# Fitting a minibinder to a DUF3862 domain

The starting design is a 63-residue minibinder that sits along the edge of a β-sheet in its target, a DUF3862 domain-containing protein from Hyphomicrobiales.

Target: MCDEPAWFGHCARGHCLSPAVASDCSVTKSQYNALRNGMSYQHAIRILGCEGEELSSSEFGGYETVMYMWDGNGFGGNMHAMFQNGAMVSKAQFGLK

Starting design: MRFKVTVYREIDGVLYKVLEKTFKADDSYFNSKTDVSNIMLDVLEKLPSGPFYEIDIEKLEDN

Folding the sequences together gives this model.
């Protein structure tokens, strides 16, 4: 019998499977429009409802720049946001609804 | 295929259109996630540093 919490069950009884990453992120245009200049990454993901996919990062002269991408709710739709030292400095969208 | 890129800059809570440009992409190799990222980076590299840029990318019908 498995009396363990669900987290321990991913390796119980010879079934050692990696937990599926629940990444049903589907960003809407309204969520995108709610993002604001200077918003932190943590604040942004609270609004979007999911973490972004880091596409790139760089460091220059003490400035860290990170770009994330999120899947949108429409066919082929997505958005990107760029953060500099943890503050959103730009956002872009394609096909969000 | 073609894309229209519109860039806005926020000044004191107001968005101003600062760029509108059409780009071409090869239909055989278009990847909306990767190509949108590259367009965003290319656009931002050519603009002066500023408070905030909002970029709208729209696919246009090919002629």
């Amino acid at each position: 019998m498995c009396d363990e919490p669900a987290w321990f069950g991913h390796c119980a009884r010879g079934h050692c499977l990696s937990p599926a990453v629940a990444s049903d992120c589907s960003v809407t245009k309204s969520q995108y429009n709610a993002l604001r200049n200077g918003m932190s990454y943590q604040h942004a993901i609270r609004i979007l409802g999911c973490e972004g996919e880091e596409l790139s990062s760089s460091e220059f002269g003490g400035y860290e720049t990170v770009m994330y991408m999120w899947d949108g709710n429409g066919f082929g739709g997505n958005m990107h946001a760029m953060f500099q030292n943890g503050a959103m400095v730009s956002k872009a969208q394609f096909g969000l609804k | 295929m073609r894309f229209k890129v519109t860039v806005y800059r926020e000044i004191d809570g107001v968005l101003y259109k600062v760029l509108e440009k059409t780009f071409k992409a090869d239909d055989s190799y278009f990847n909306s996630k990767t190509d949108v990222s590259n367009i965003m980076l290319d656009v931002l590299e050519k603009l002066p540093s500023g408070p905030f840029y909002e970029i709208d990318i729209e696919k246009l019908e090919d002629n």

The binder's third strand extends that sheet, with Y53, I55 and I57 forming backbone hydrogen bonds to target V89, K91 and Q93. Its helix lies across target M67, H80, M82 and F94.

All structures and binding outcomes here come from computation, not experiment. Each trial mutates the baseline, the best binder so far, and only improvements carry forward.

## 1. F3→L, M40→Y, K59→Q

Binder F3 and K59 rest on target F94, while M40 reaches from the helix to a patch including target M67, H80 and M82. How do these mutations affect predicted binding? Positively, and they enter the baseline.

Y40 covers much the same patch and adds hydrogen bonds to target S90 and the M82 backbone, while L3 and Q59 only graze target F94. A ring tipped with a hydroxyl plausibly suits this greasy patch with polar edges, though its contribution isn't isolated.

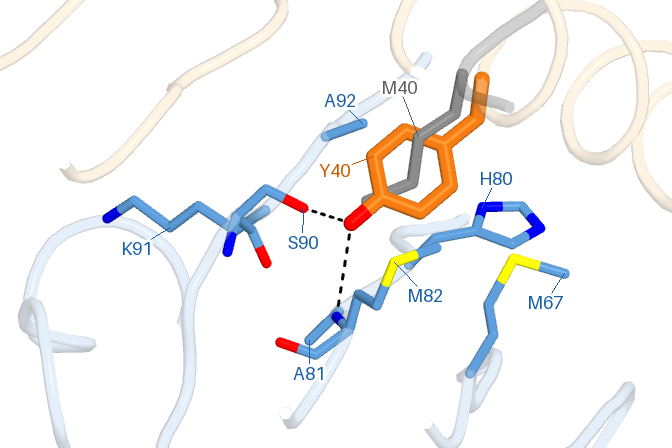
M40→Y, with the old side chain gray, the new one orange, and target residues including M67, H80, M82 and S90 blue. Only one of the repeated predictions is pictured each time, with dashes for its possible hydrogen bonds; the discussion ignores those that don't recur across predictions.

## 2. F30→W

F30, in a binder loop, leans on target F94. Is the tryptophan variant predicted to bind worse than the baseline? No, they're comparable. W30 keeps the same partner, so the larger ring seems to add little.

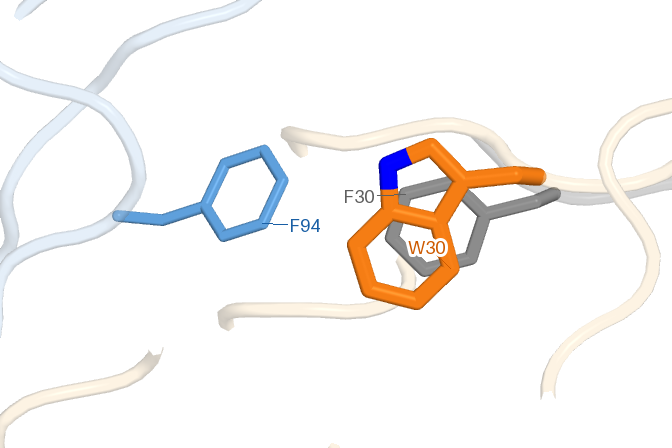
F30→W beside target F94.

## 3. K33→V, I55→S, D56→L

In this baseline, binder K33 touches target M69 and forms a salt bridge with target E53. On the pairing strand, I55 contacts target A92 and D56 hydrogen-bonds to target Q93. Does this variant enhance predicted binding? No, it reduces it sharply.

No reliable pose emerges. Losing the salt bridge or the strand's hydrophobic packing could be responsible.

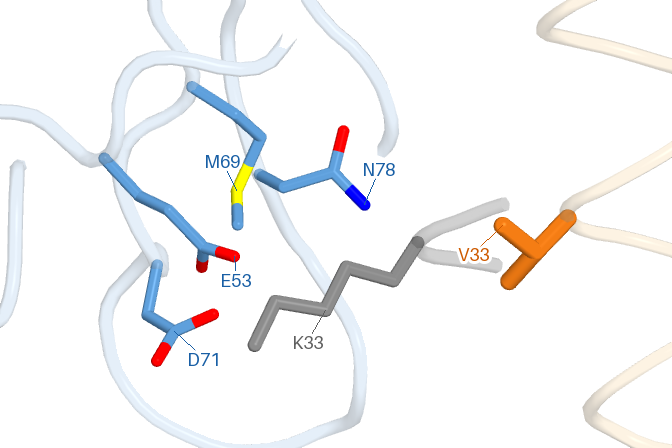
K33→V, laid onto the earlier pose, near target E53, M69, D71 and N78.

## 4. F30→V, F52→L, Q59→K

Binder F30 and Q59 border target F94, while F52, on the pairing strand, nestles against target R36, N37 and M88 through K91. How is modelled binding affected? It isn't, really.

V30 and K59 both contact target F94. L52 retains only target N37 and V89, and binder S32 loses its contacts. New hydrogen bonds from binder E10 and the Y53 backbone to target N37 may compensate.

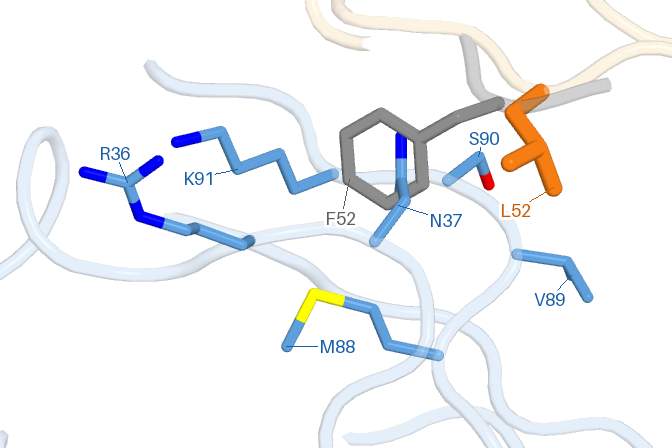
F52→L among target R36, N37 and M88 through K91.

## 5. L3→D, D56→P, I57→V

Binder L3 grazes target F94, D56 hydrogen-bonds to target Q93, and I57 contacts both. Is this variant expected to bind worse than the baseline? Yes, far worse.

Its placement is too uncertain to read contacts from. Proline lacks a backbone NH and fits strands poorly, making it a suspect, but a charge at position 3 could also disturb the fold.

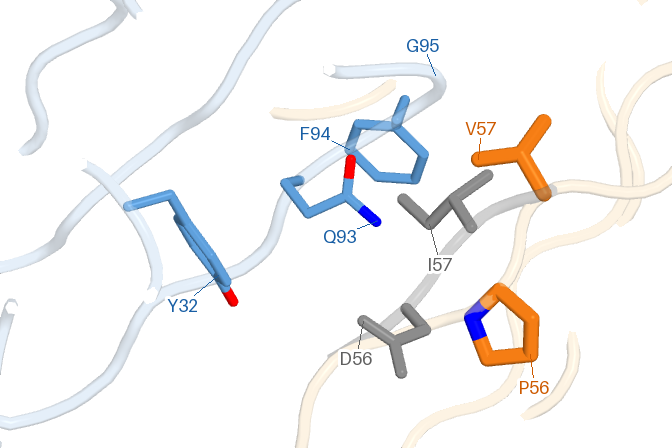
I57→V and D56→P near target Y32, Q93, F94 and G95.

## 6. P51→A

Binder P51, in the loop before the pairing strand, only brushes target V89. Does alanine enhance predicted binding? Yes, and it joins the baseline.

A51 makes the same faint contact, so the interface doesn't explain the gain. Perhaps the loop settles more easily without proline.

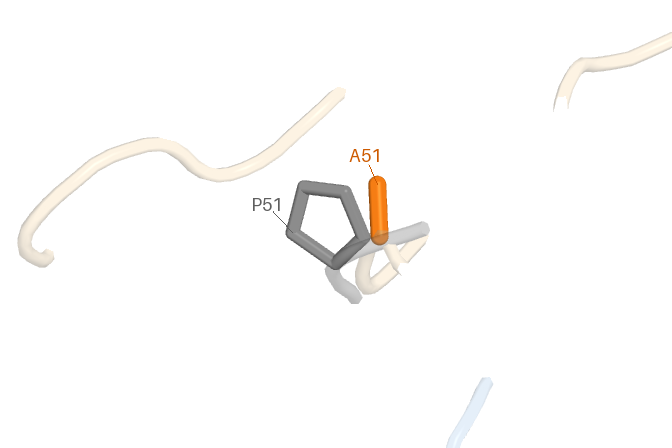
P51→A, with no target residue close enough to draw.

## 7. E54→Q

On the pairing strand, E54 forms a salt bridge with target K91. How does removing its charge affect computed binding? Hardly at all, so the baseline stands.

Q54 lies against target Y32 and K91, while binder D56 loses its hydrogen bond to target Q93. The salt bridge appears dispensable.

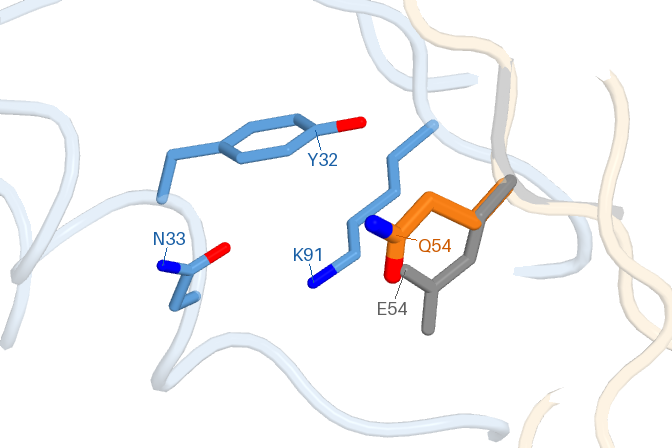
E54→Q beside target Y32, N33 and K91.

## 8. E10→M, F52→I, Y53→N, I57→M

Binder E10 and F52 both touch target N37, while Y53 and I57 pair with the target's strand. Is this variant predicted to bind worse? Yes, by a wide margin.

M57 preserves its position's contacts, but M10 disengages, I52 only skims the surface, and N53 loses the backbone bond to target V89. The start of the pairing strand seems to loosen.

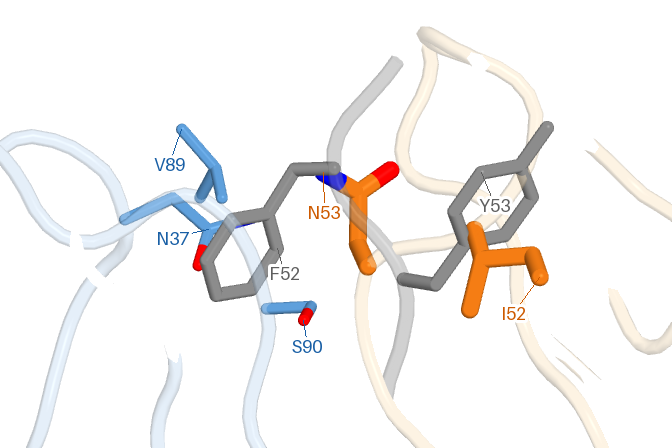
F52→I and Y53→N near target N37, V89 and S90, with the old binder laid onto the new pose.

## 9. K33→V, S37→L, Y53→G, I57→L

On the helix, K33 now forms a salt bridge with target D71, and S37 hydrogen-bonds to target H80. Binder Y53 and I57 hold the strand pairing. Do these mutations enhance modelled binding? No, they greatly reduce it.

No dependable pose is found. Glycine may make the strand too flexible just as the helix gives up polar contacts.

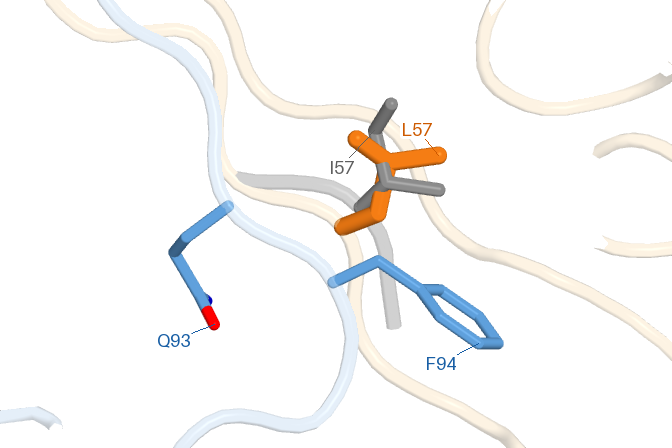
I57→L, laid onto the earlier pose, beside target Q93 and F94.

## 10. L3→Q, S32→L, Y40→V, F52→V

Binder L3 grazes target F94, S32 hydrogen-bonds to target G76 and N78, and Y40 and F52 cover their broad patches. How is predicted binding affected? Negatively.

Q3 and L32 make no lasting contact, V40 loses tyrosine's hydrogen bonds, and V52 reaches only target N37. Valine is probably too small to replace these rings, though the loss can't be assigned to one mutation.

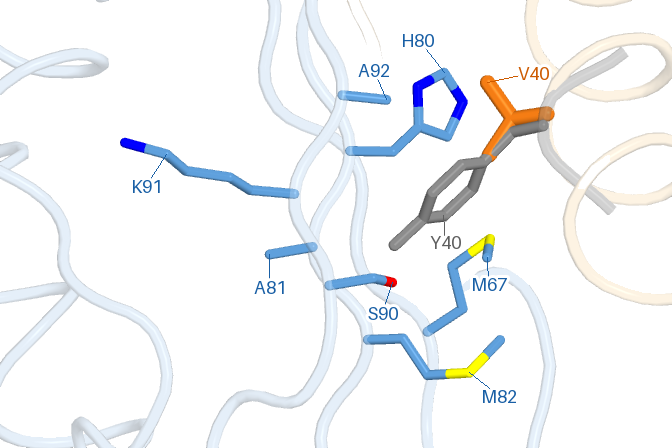
Y40→V among target residues including M67, H80, M82 and S90.

## 11. S37→Y, Y40→M, F52→K, Q59→A

Binder S37 bonds to target H80, Y40 and F52 both meet target S90, and Q59 rests on target F94. Is this variant expected to bind worse than the baseline? Yes, worse.

Y37 gains target L55, S56 and M67, and A59 keeps its contact. However, M40 lacks tyrosine's hydrogen bonds and K52 touches only target N37, losses that likely outweigh the gains.

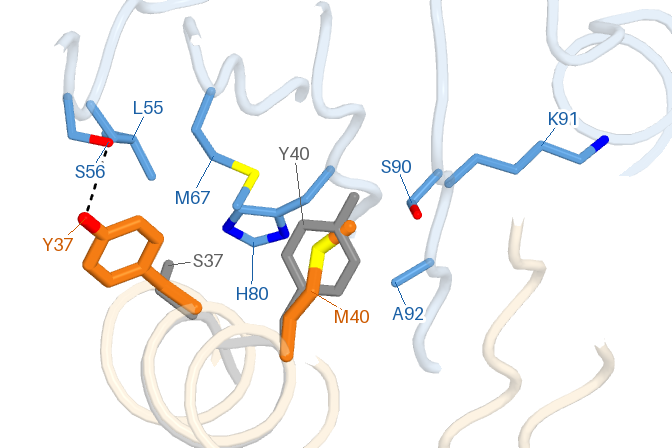
Y40→M and S37→Y near target residues including L55, S56, H80 and S90.

## 12. F30→E, Y53→W, I55→A, D56→N

Binder F30 covers target F94, while Y53, I55 and D56 run alongside target V89 through Q93. Does this variant enhance computed binding? No, it reduces it severely.

The strand's hydrogen bonds survive, but binder E30 and S32 lose hold of the target. A charge may be unwelcome beside target F94, and alanine may leave a cavity at position 55.

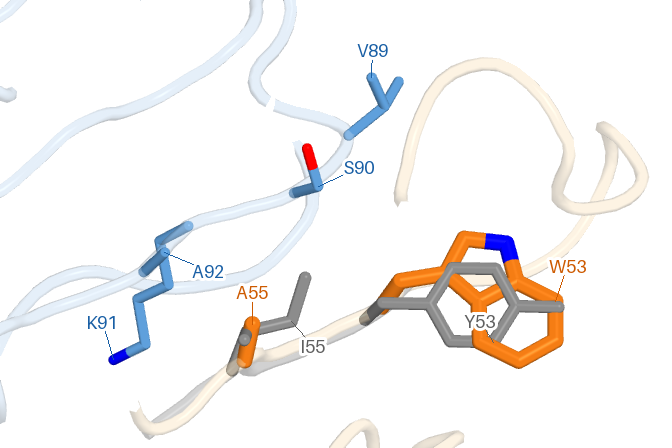
I55→A and Y53→W beside target V89 through A92.

## 13. E10→N, L41→Q, F52→M, D56→N

Binder E10 and F52 meet target N37, L41 touches target M67, and D56 bonds to target Q93. How does predicted binding respond? It weakens.

N10, Q41 and N56 keep those partners, but M52 holds only target N37 and V89 from phenylalanine's broad patch. That may contribute, although leucine had the same footprint in trial 4 without a net penalty.

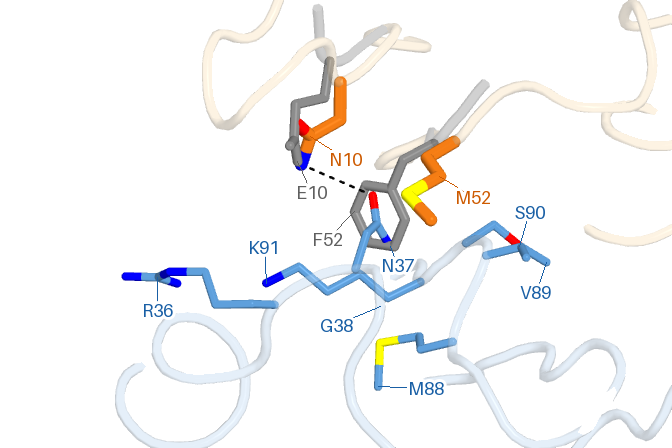
F52→M and E10→N near target residues including R36, N37 and V89.

## 14. S37→P

Binder S37 hydrogen-bonds from the helix to target H80. Is the proline variant predicted to bind worse? No, they're comparable, and the baseline stays.

P37 loses that bond but nestles against target L55 and H80, apparently an even trade.

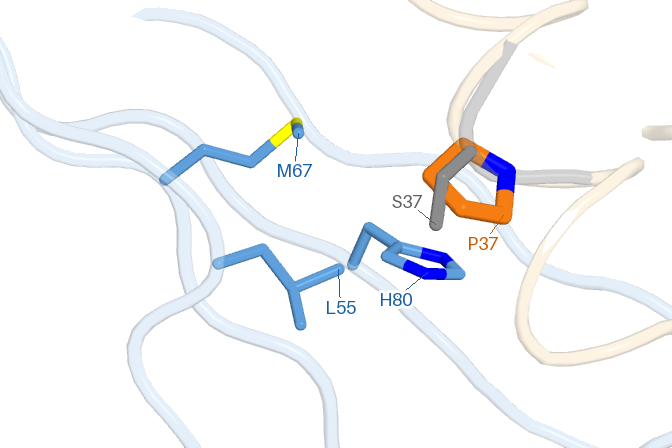
S37→P beside target L55, M67 and H80.

## 15. Y29→K, S37→P, E54→Q

Binder Y29 sits in a loop with no stable target contact, S37 bonds to target H80, and E54 pairs with target K91. Does the combination enhance modelled binding? Yes, and it becomes the baseline.

P37 and Q54 pack as they did individually, and binder D56 switches its hydrogen bond from target Q93 to Y32. Both mutations were neutral alone, so the gain may come from combining them or from K29, which makes no steady contact.

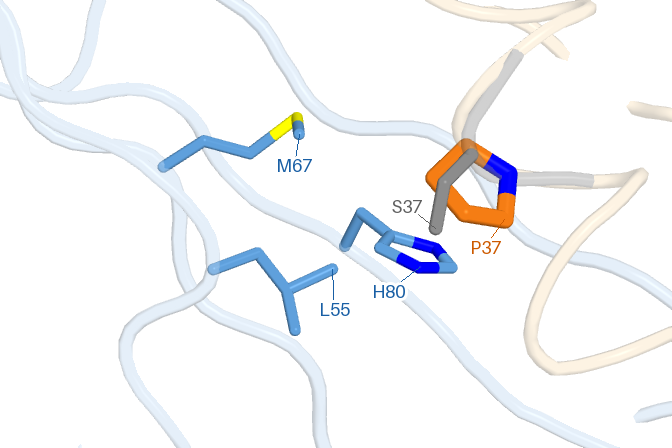
S37→P with target L55, M67 and H80.

## 16. V18→I, K21→I, F52→W

Binder V18 and K21 lie off the interface in the second strand, while F52 occupies its patch by target R36 and N37. How is expected binding affected? Negatively.

The isoleucines stay clear and W52 keeps phenylalanine's partners, but binder E10 loses target N37 and Q54 loses target Y32. The larger ring may crowd its surroundings.

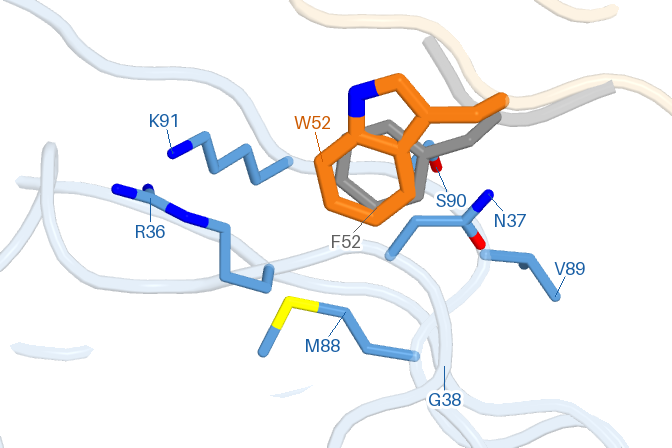
F52→W among target residues including R36, N37, M88 and V89.

## 17. P37→T

Binder P37 rests on target L55 and H80. Is the threonine variant predicted to bind worse? No, about the same.

T37 adds target M67 and a hydrogen bond to target H80, while binder Y40 loses target K91. This position seems to accept various small side chains.

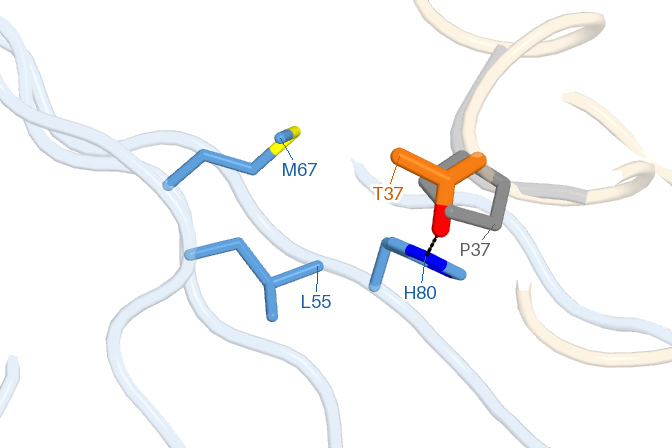
P37→T beside target L55, M67 and H80.

## 18. V36→W

On the helix, V36 sits against target H80 and F94. Does tryptophan enhance predicted binding? No, it reduces it drastically.

W36 also reaches target N78, but hydrogen bonds vanish between binder S32 and target G76, and between binder E10 and target N37. The bulky ring probably wedges the binder out of position.

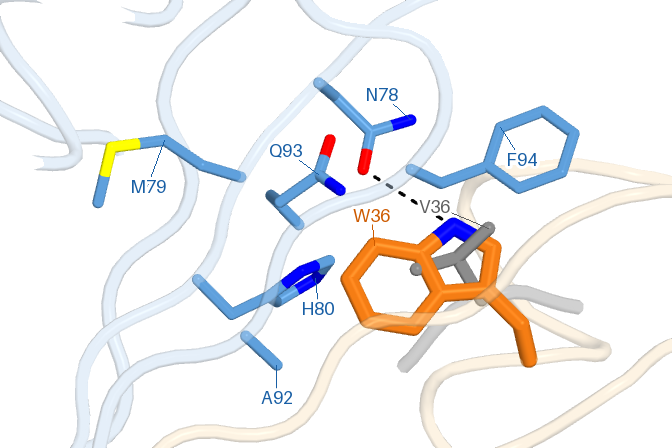
V36→W among target residues including N78, H80 and F94.

## 19. V14→E, Y16→R, K24→R, A51→H

Binder V14, Y16 and K24, in the second strand, have no steady target contact, and A51 brushes target V89. How is computed binding affected? Positively, and the mutations are kept.

H51 still only brushes target V89, and the others remain off the interface, so contacts don't explain the improvement.

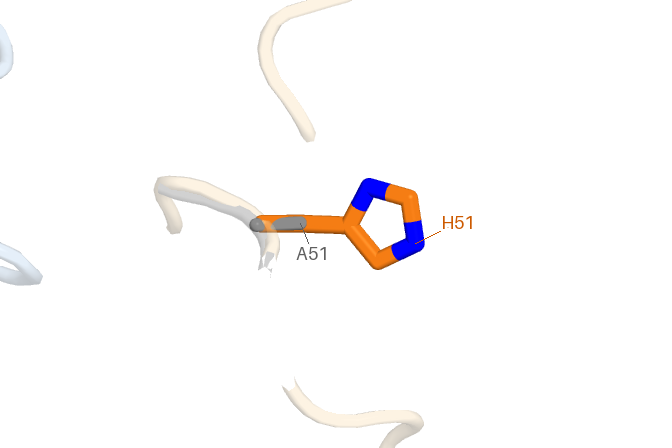
A51→H, with no target residue close enough to draw.

## What this target wants

Trial 19 gives the best design, predicted to bind far better than the start, with a confidently modelled interface. It carries F3→L, V14→E, Y16→R, K24→R, Y29→K, S37→P, M40→Y, P51→H, E54→Q and K59→Q.

Final design: MRLKVTVYREIDGELRKVLEKTFRADDSKFNSKTDVPNIYLDVLEKLPSGHFYQIDIEQLEDN

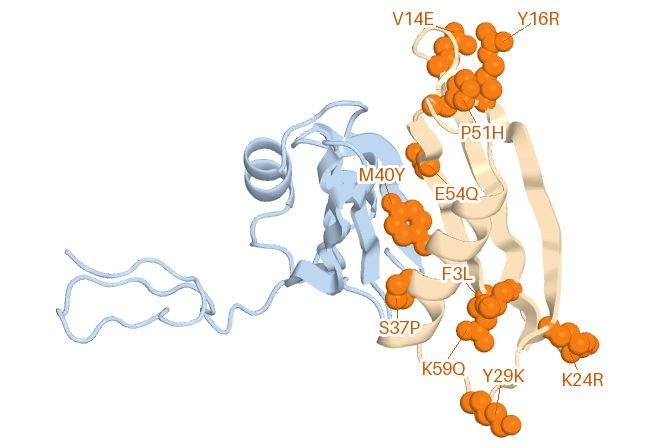
The final complex, with the target pale blue, the binder pale orange, and side chains that differ from the start as orange spheres.

The predictions favor a binder strand whose Y53, I55 and I57 pair with target V89, K91 and Q93, supported by aromatic anchors. Tyrosine at binder position 40 combines hydrophobic packing with hydrogen bonds. Phenylalanine at 52 fits the patch by target R36 and N37, although leucine is tolerated in one combination.

Around target F94, they favor a hydrophobic residue at binder position 30 and a compact valine at 36, with binder S32 and K33 supplying polar contacts nearby. Binder position 37 accepts serine, proline or threonine, 54 needs no charge, and 51 does better without proline.

The clearest thing to avoid is bulk at binder position 36. Combinations that put proline, glycine or small replacements for I55 into the pairing strand, or remove both aromatic anchors, are also predicted to weaken binding.